# Mutating a helical minibinder against a DUF2271 protein

The target is a DUF2271 domain-containing protein from Oceanospirillaceae.

Target sequence: MAKFIKSVVMVGLLSGSALLHADQVSISFELPQIAVAKYQRPFVAVWVEQKGQRKALDIVGVWYDDKKWLKDIRRWWRQAGRYDQELDGVTGATKPPGSYELIWDGKDKQGNDVSGEVTLYLEAVREHGNRTLLKQKINLGSGAKQSYELTAGDEIGPVRILVGDSKNAE

Starting binder: HHHGNLSPAELRALEDEADRILRAFMNAAYEGLEARFYRRVAERGEEVDEDALDAFIERREDEVLEAHRALQRALERRIEELQQ

The predicted pose of the binder on its target:
């Protein structure tokens, strides 16, 4: 809270672009209809990594119904879940098939603006189903809008990633 | 049995402790795999490659997850014994 306030306190009209908040990242994806006898909703994780760091830079969201199965979100668990038990504000229940959106504010866990190249990950695993791991390198801090589309896997439908929806006009 | 039935709060406390143990196990297991990879890289005079590290770990994750499931079952059995 206080760290975020200090991060957005910037100087002057000539620094108007410096009053831009961190680049916001919109992650839109589909959970497909899967025609099986015993459908189970997938566990889903969305998070950010940076090359050279052992731990994930930040967690965008984790959807689960029982924490006992969180380790089956294998890469998320290895890079994020096993290190940090503070998931407040980023967790939710599993979801039915449909279209969804998560928003990452472009900040790390300490509330600092992120710049440079990072990798956004999506991972979904379904009991008695498949595991899908998708990733996209994105660049932050340029101010330019970027758009990426990822091809569907078995458990995650098409993904659209939008960078540059900053809130500087609000 | 010495403890008898557990209160809901006591059961939650035991389940929270079991979760701490399981998380510590997984952290130690992954740290062990990482240490094994770095040791082999150093012995071979190679440079660290993060993709190679990922592949090394991923090939061995099934064993870690199986051991974790075994520990989880043992902890569940212990909690059940305390409820008798």
């Amino acid at each position: 809270m206080a760290k975020f306030i200090k991060s957005v306190v910037m100087v002057g009209l000539l620094s108007g672009s410096a009053l831009l908040h961190a680049d916001q990242v919109s992650i839109s994806f589909e959970l497909p209809q899967i025609a099986v006898a015993k459908y189970q909703r997938p566990f889903v994780a969305v998070w950010v990594e940076q090359k050279g760091q052992r731990k994930a830079l930040d967690i965008v969201g984790v959807w689960y119904d029982d924490k006992k199965w969180l380790k089956d979100i294998r890469r998320w668990w290895r890079q994020a879940g096993r290190y940090d038990q503070e998931l407040d504000g980023v967790t939710g229940a599993t979801k039915p098939p449909g279209s969804y959106e998560l928003i990452w504010d472009g900040k790390d866990k300490q509330g600092n603006d992120v710049s440079g190249e990072v990798t956004l990950y999506l991972e979904a695993v379904r009991e008695h189903g498949n595991r899908t791991l998708l990733k996209q390198k994105i660049n932050l801090g340029s101010g330019a809008k970027q758009s990426y589309e990822l091809t569907a896997g078995d458990e995650i439908g098409p993904v659209r990633i939008l960078v540059g929806d900053s809130k500087n006009a609000e | 049995h010495h403890h008898g039935n557990l209160s809901p709060a006591e059961l939650r406390a035991l389940e929270d402790e079991a979760d701490r143990i399981l998380r510590a196990f997984m952290n130690a297991a992954y740290e062990g795999l990482e240490a094994r990879f770095y040791r082999r890289v150093a012995e071979r005079g190679e440079e660290v490659d993060e993709d190679a590290l990922d592949a090394f770990i991923e090939r061995r994750e099934d064993e870690v997850l199986e051991a974790h499931r075994a520990l989880q079952r043992a902890l569940e059995r212990r909690i059940e014994e305390l409820q008798q």

Every structure and every effect on binding described here comes from computation, and none has been measured.

1. The first variant carries E34→P, in the binder's first helix. In the starting design, E34 forms salt bridges with the target's R54 and R82. The predicted effect is negative, so the starting design remains the current lead. P34 rests against R54, while the binder's E31 picks up a salt bridge to R82. Proline has no charge to offer these arginines and no amide hydrogen to support the helix, and either shortcoming could account for the result.

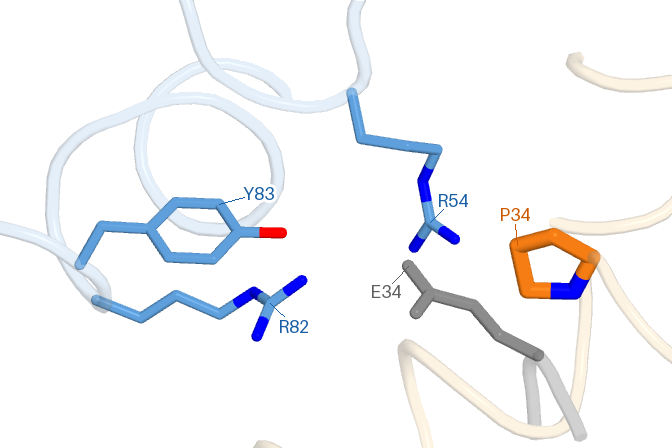
E34→P beside the target's R54, R82 and Y83, with the old side chain in gray, the new one in orange and target residues in blue. These views use one predicted model apiece and draw its polar contacts as dashes; the discussion ignores those that don't recur across predictions.

2. E47→P + L53→Y changes a loop residue and a residue in the binder's second helix, neither in regular contact with the target. This variant is predicted to bind more tightly and becomes the current lead. P47 stays out of the interface, but Y53 lies against the target's R54 and hydrogen bonds to it, and the binder's Y38 gains a hydrogen bond to the same arginine. The benefit could come from these contacts or from proline stiffening the loop; this variant cannot separate the two.

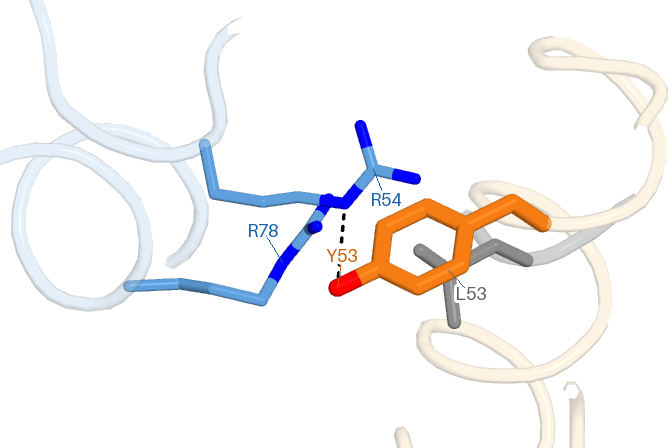
L53→Y, shown with the target's R54 and R78.

3. Next is E50→D + Q72→M, both in the second helix. E50 forms a salt bridge with the target's R54, and Q72 only grazes the target's K68 and K71. Predicted affinity is about the same, and neither mutation is kept. D50 preserves the bridge and hydrogen bonds to the target backbone at G52, while M72 meets the target's W69. Elsewhere, the binder's R23 and Y53 lose hydrogen bonds, and its R69 no longer sits near the like-charged K71. Gains and losses may simply cancel.

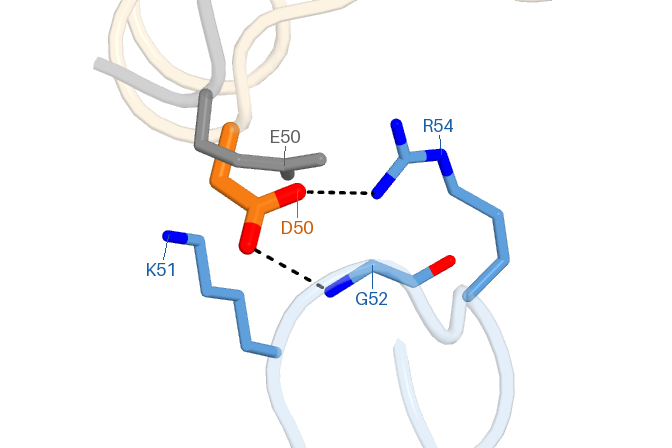
E50→D next to the target's K51, G52 and R54.

4. R23→N + N27→A + E61→F spans both helices. R23 hydrogen bonds to the target backbone at G81 and R82, N27 hydrogen bonds to R82, and E61 pairs with the target's R78. The calculation disfavors the combination. N23 now bonds to the target's K71, A27 has no lasting contact, and F61 leans on the target's R74, with several neighboring contacts rearranged. Giving up polar interactions around R78 and R82 is a plausible cost, though no single mutation can be blamed.

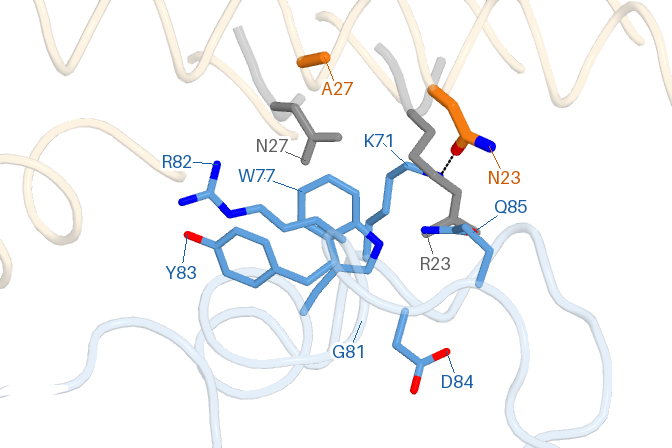
R23→N + N27→A, with target residues including K71, W77, G81 and R82.

5. In E34→P + E61→G, the outgoing glutamates form salt bridges with the target's R54 and R78, respectively. The variant is a far poorer predicted binder than the current lead. It cannot be placed reliably on the target, so there are no new contacts to interpret. Proline and glycine both tend to destabilize helices, and the pair probably weakens the scaffold while also removing charges that complement the target.

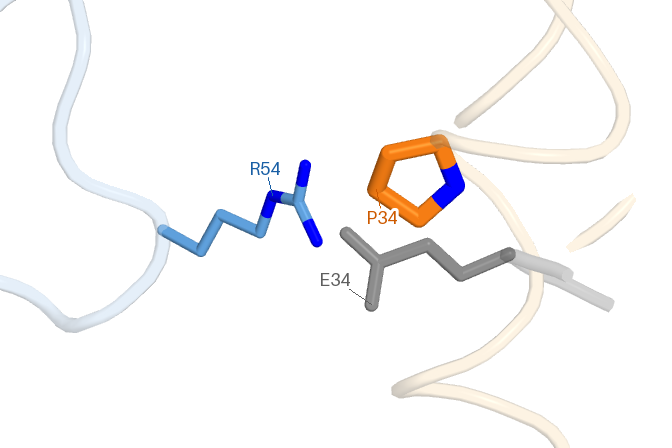
E34→P and the target's R54.

6. M26→P replaces a first-helix methionine that just brushes the target's W77. Predicted affinity is lower, and the methionine stays. P26 touches both W77 and the target's R82, but the binder's R23 loses its hydrogen bonds to the backbone of G81 and R82. A proline here likely distorts the preceding turn, where R23 sits. More contact at the mutated position need not make up for disruption nearby.

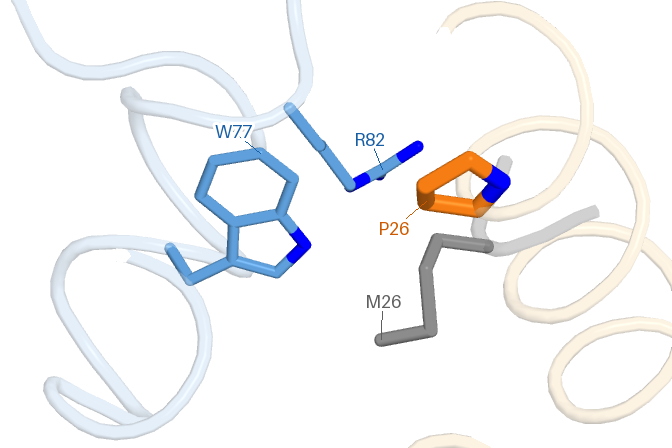
M26→P alongside the target's W77 and R82.

7. E50→A + D62→E + E76→A alters three acids along the second helix. E50 and D62 form salt bridges with the target's R54 and R74, respectively, while E76 makes only glancing contact with the target's K68. The predicted effect is strongly negative. E62 still pairs with R74, but neither alanine engages the target, and hydrogen bonds from the binder's R23 and Y53 disappear. Removing negative charge opposite such a basic surface is a likely cause, although the longer side chain at 62 may contribute.

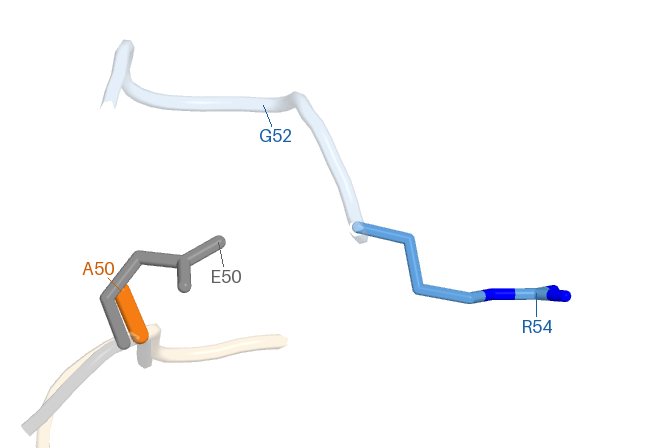
E50→A near the target's G52 and R54.

8. L65→Y swaps a second-helix leucine that lies against the target's K71 and R74. The calculation favors this variant, which becomes the current lead. Y65 keeps both contacts and adds a hydrogen bond to the K71 backbone. The first helix adjusts too: the binder's D19 forms a salt bridge with K71, M26 settles against that lysine, and R23 meets the target's W77, while R23 and N27 give up their hydrogen bonds around the target's G81 and R82. Tyrosine probably suits the site because its ring can cover the long carbon stems of lysine and arginine while its hydroxyl reaches the backbone.

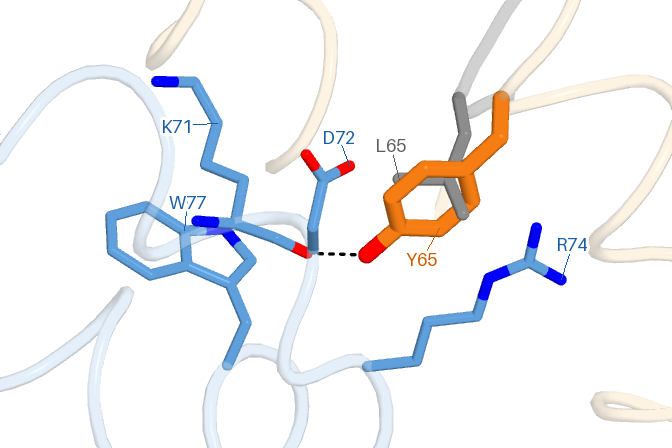
L65→Y among the target's K71, D72, R74 and W77.

9. Y30→T + E61→K changes a first-helix tyrosine, which rests on the target's R78 and R82, and the glutamate that pairs with R78. The variant is predicted to bind much more weakly, and no dependable binding arrangement emerges. Threonine is presumably too small to replace the ring, and lysine puts a positive charge where an acid faced arginine. How the penalty divides between them is unknown.

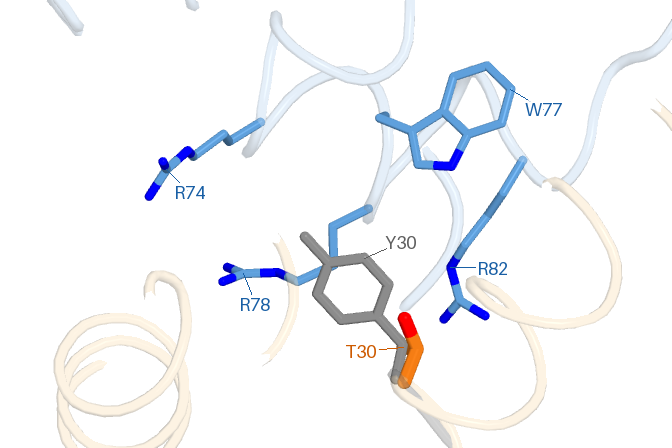
Y30→T, with the variant laid onto the earlier design's pose, beside the target's R74, W77, R78 and R82.

10. I57→Y puts an aromatic ring in the second helix, where isoleucine touches the target's R78. Predicted affinity is far lower, and the mutation is dropped. Y57 still contacts R78, and the binder's E34 gains contact with the target's R54. However, the binder loses the salt bridges from E58 to R78 and from D19 to the target's K71, along with E50's hydrogen bond to the target's G52. Such scattered losses suggest that the larger ring shifts how the whole binder sits.

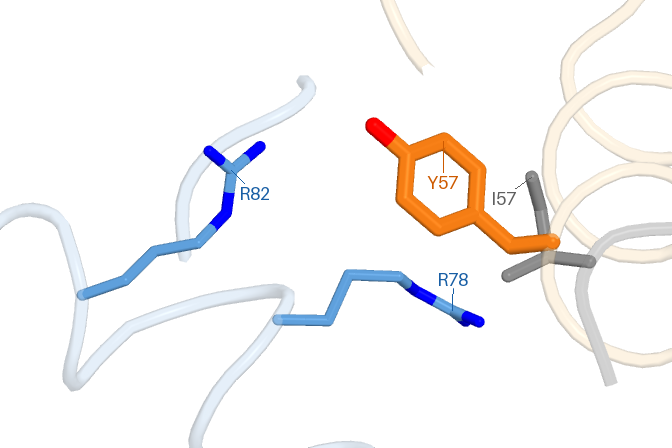
I57→Y with the target's R78 and R82.

11. Y53→L restores the starting leucine, replacing a tyrosine that at this stage simply leans on the target's R54. The result is a better predicted binder and takes over as the current lead. L53 has no persistent contact with the target, so the contacts do not explain the gain; leucine's strong preference for helices is one possibility. It also hints that P47, which stays, was the useful part of variant 2, though the interface has changed since then.

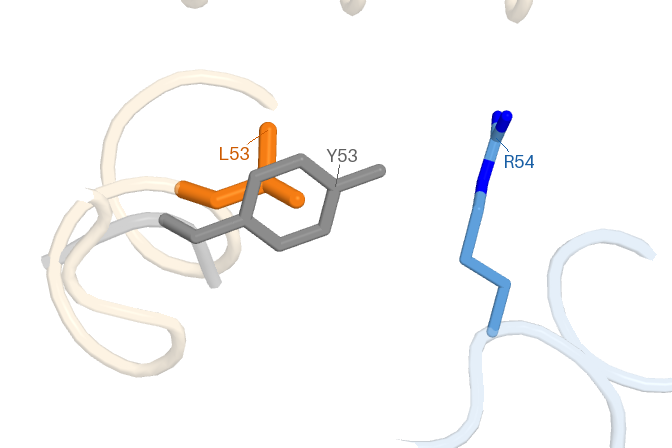
Y53→L and the target's R54.

12. E50→D now appears alone, shortening a residue that hydrogen bonds to the target backbone at G52. The predicted effect is neutral, and the current lead keeps E50. Aspartate makes the same hydrogen bond, suggesting that either acid can serve here, in agreement with variant 3.

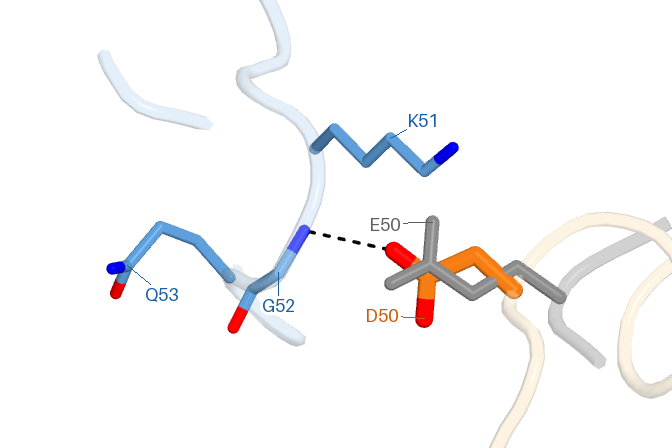
E50→D by the target's K51, G52 and Q53.

13. R69→Q removes the charge from a second-helix arginine that forms a salt bridge with the target's D72. This variant is predicted to bind more weakly and is set aside. Q69 finds no regular partner on the target. D72 is an acidic spot on a mostly basic surface, and leaving it unpartnered is the likely cost.

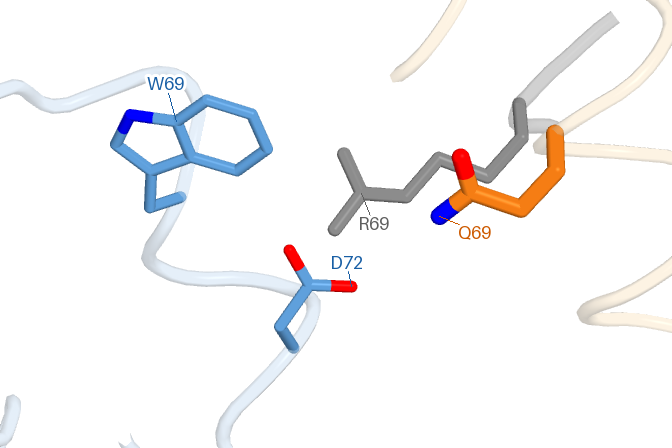
R69→Q, shown with the target's W69 and D72.

14. E31→Q neutralizes a first-helix glutamate in marginal contact with the target's R82. Predicted affinity is essentially unchanged, so E31 stays. Glutamine skims R82 just as lightly. Negative charge seems to matter little at a position that has no close pairing with the target.

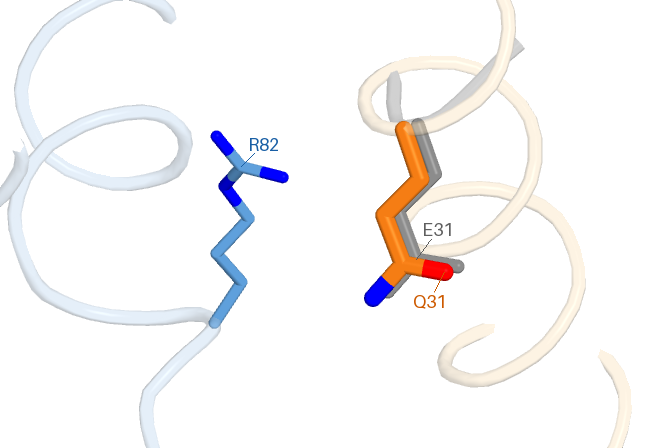
E31→Q near the target's R82.

15. M26→I + E50→D + R69→H revisits three positions. M26 lies against the target's K71, E50 hydrogen bonds to the target backbone at G52, and R69 pairs with the target's D72. The predicted effect is positive, and all three mutations enter the current lead. I26 touches the target's W77 as well as K71, D50 keeps the backbone bond, and H69 holds D72 through a hydrogen bond. The binder's R23 also gains contact with K71, and its Y30 bonds to the backbone of the target's R74. Because E50→D was neutral alone, the gain probably involves closer packing at 26, a less positive partner for D72 at 69, or both.

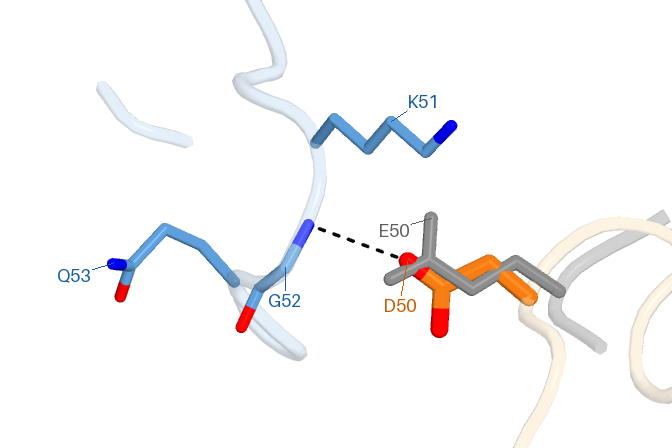
E50→D, one of the three mutations, with the target's K51, G52 and Q53.

16. Y65→P replaces the tyrosine that covers the target's K71 and R74 and hydrogen bonds to the K71 backbone. The calculation strongly disfavors it. P65 retains only the R74 contact, and the binder's Y30 loses its bond to the R74 backbone, although the binder's E61 gains a salt bridge to that arginine. Losing the ring's hold on K71 and putting proline inside a helix probably both contribute.

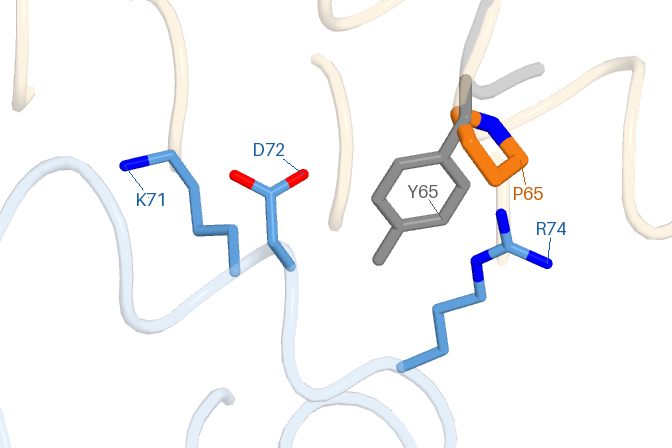
Y65→P beside the target's K71, D72 and R74.

The best design overall is variant 15, which carries M26→I + E47→P + E50→D + L65→Y + R69→H relative to the start. It is a far better predicted binder than the starting design, and its interface is modelled with confidence.

Final sequence: HHHGNLSPAELRALEDEADRILRAFINAAYEGLEARFYRRVAERGEPVDDDALDAFIERREDEVYEAHHALQRALERRIEELQQ

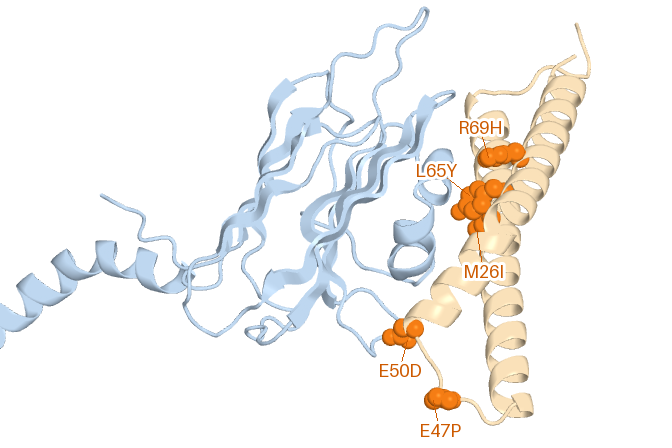
The whole final complex, with the target in pale blue, the binder in pale orange and side chains that differ from the start as orange spheres.

The predictions favor a binder that meets this target's arginines and lysines with well-placed acids. In the final model, reading from binder to target, D16 pairs with K67, D19 with K71, E34 with R54 and R82, D54 with R75 and R78, E58 with R75, D62 with R74, and E76 with K68. Either acid appears to work at binder position 50, whereas the charge at 31 looks dispensable. The binder's E61 seems worth keeping, though it is only ever changed alongside other residues.

Among these charges, the favored design has tyrosines at binder positions 30 and 65, each lying along basic side chains and hydrogen bonding to the target backbone, with the clearest evidence for Y65. It has an aliphatic residue at 26 against the target's K71 and W77, isoleucine at 57 against the target's R78, and a residue at 69 that engages the target's D72, such as histidine or arginine. Just outside the interface, leucine is preferred to tyrosine at 53.

The predictions argue against stripping paired acids, enlarging position 57 to tyrosine, or leaving the target's D72 without a partner. Proline is accommodated in the binder's loop at 47, but every variant that places it in a helix, at 26, 34 or 65, is a poorer predicted binder.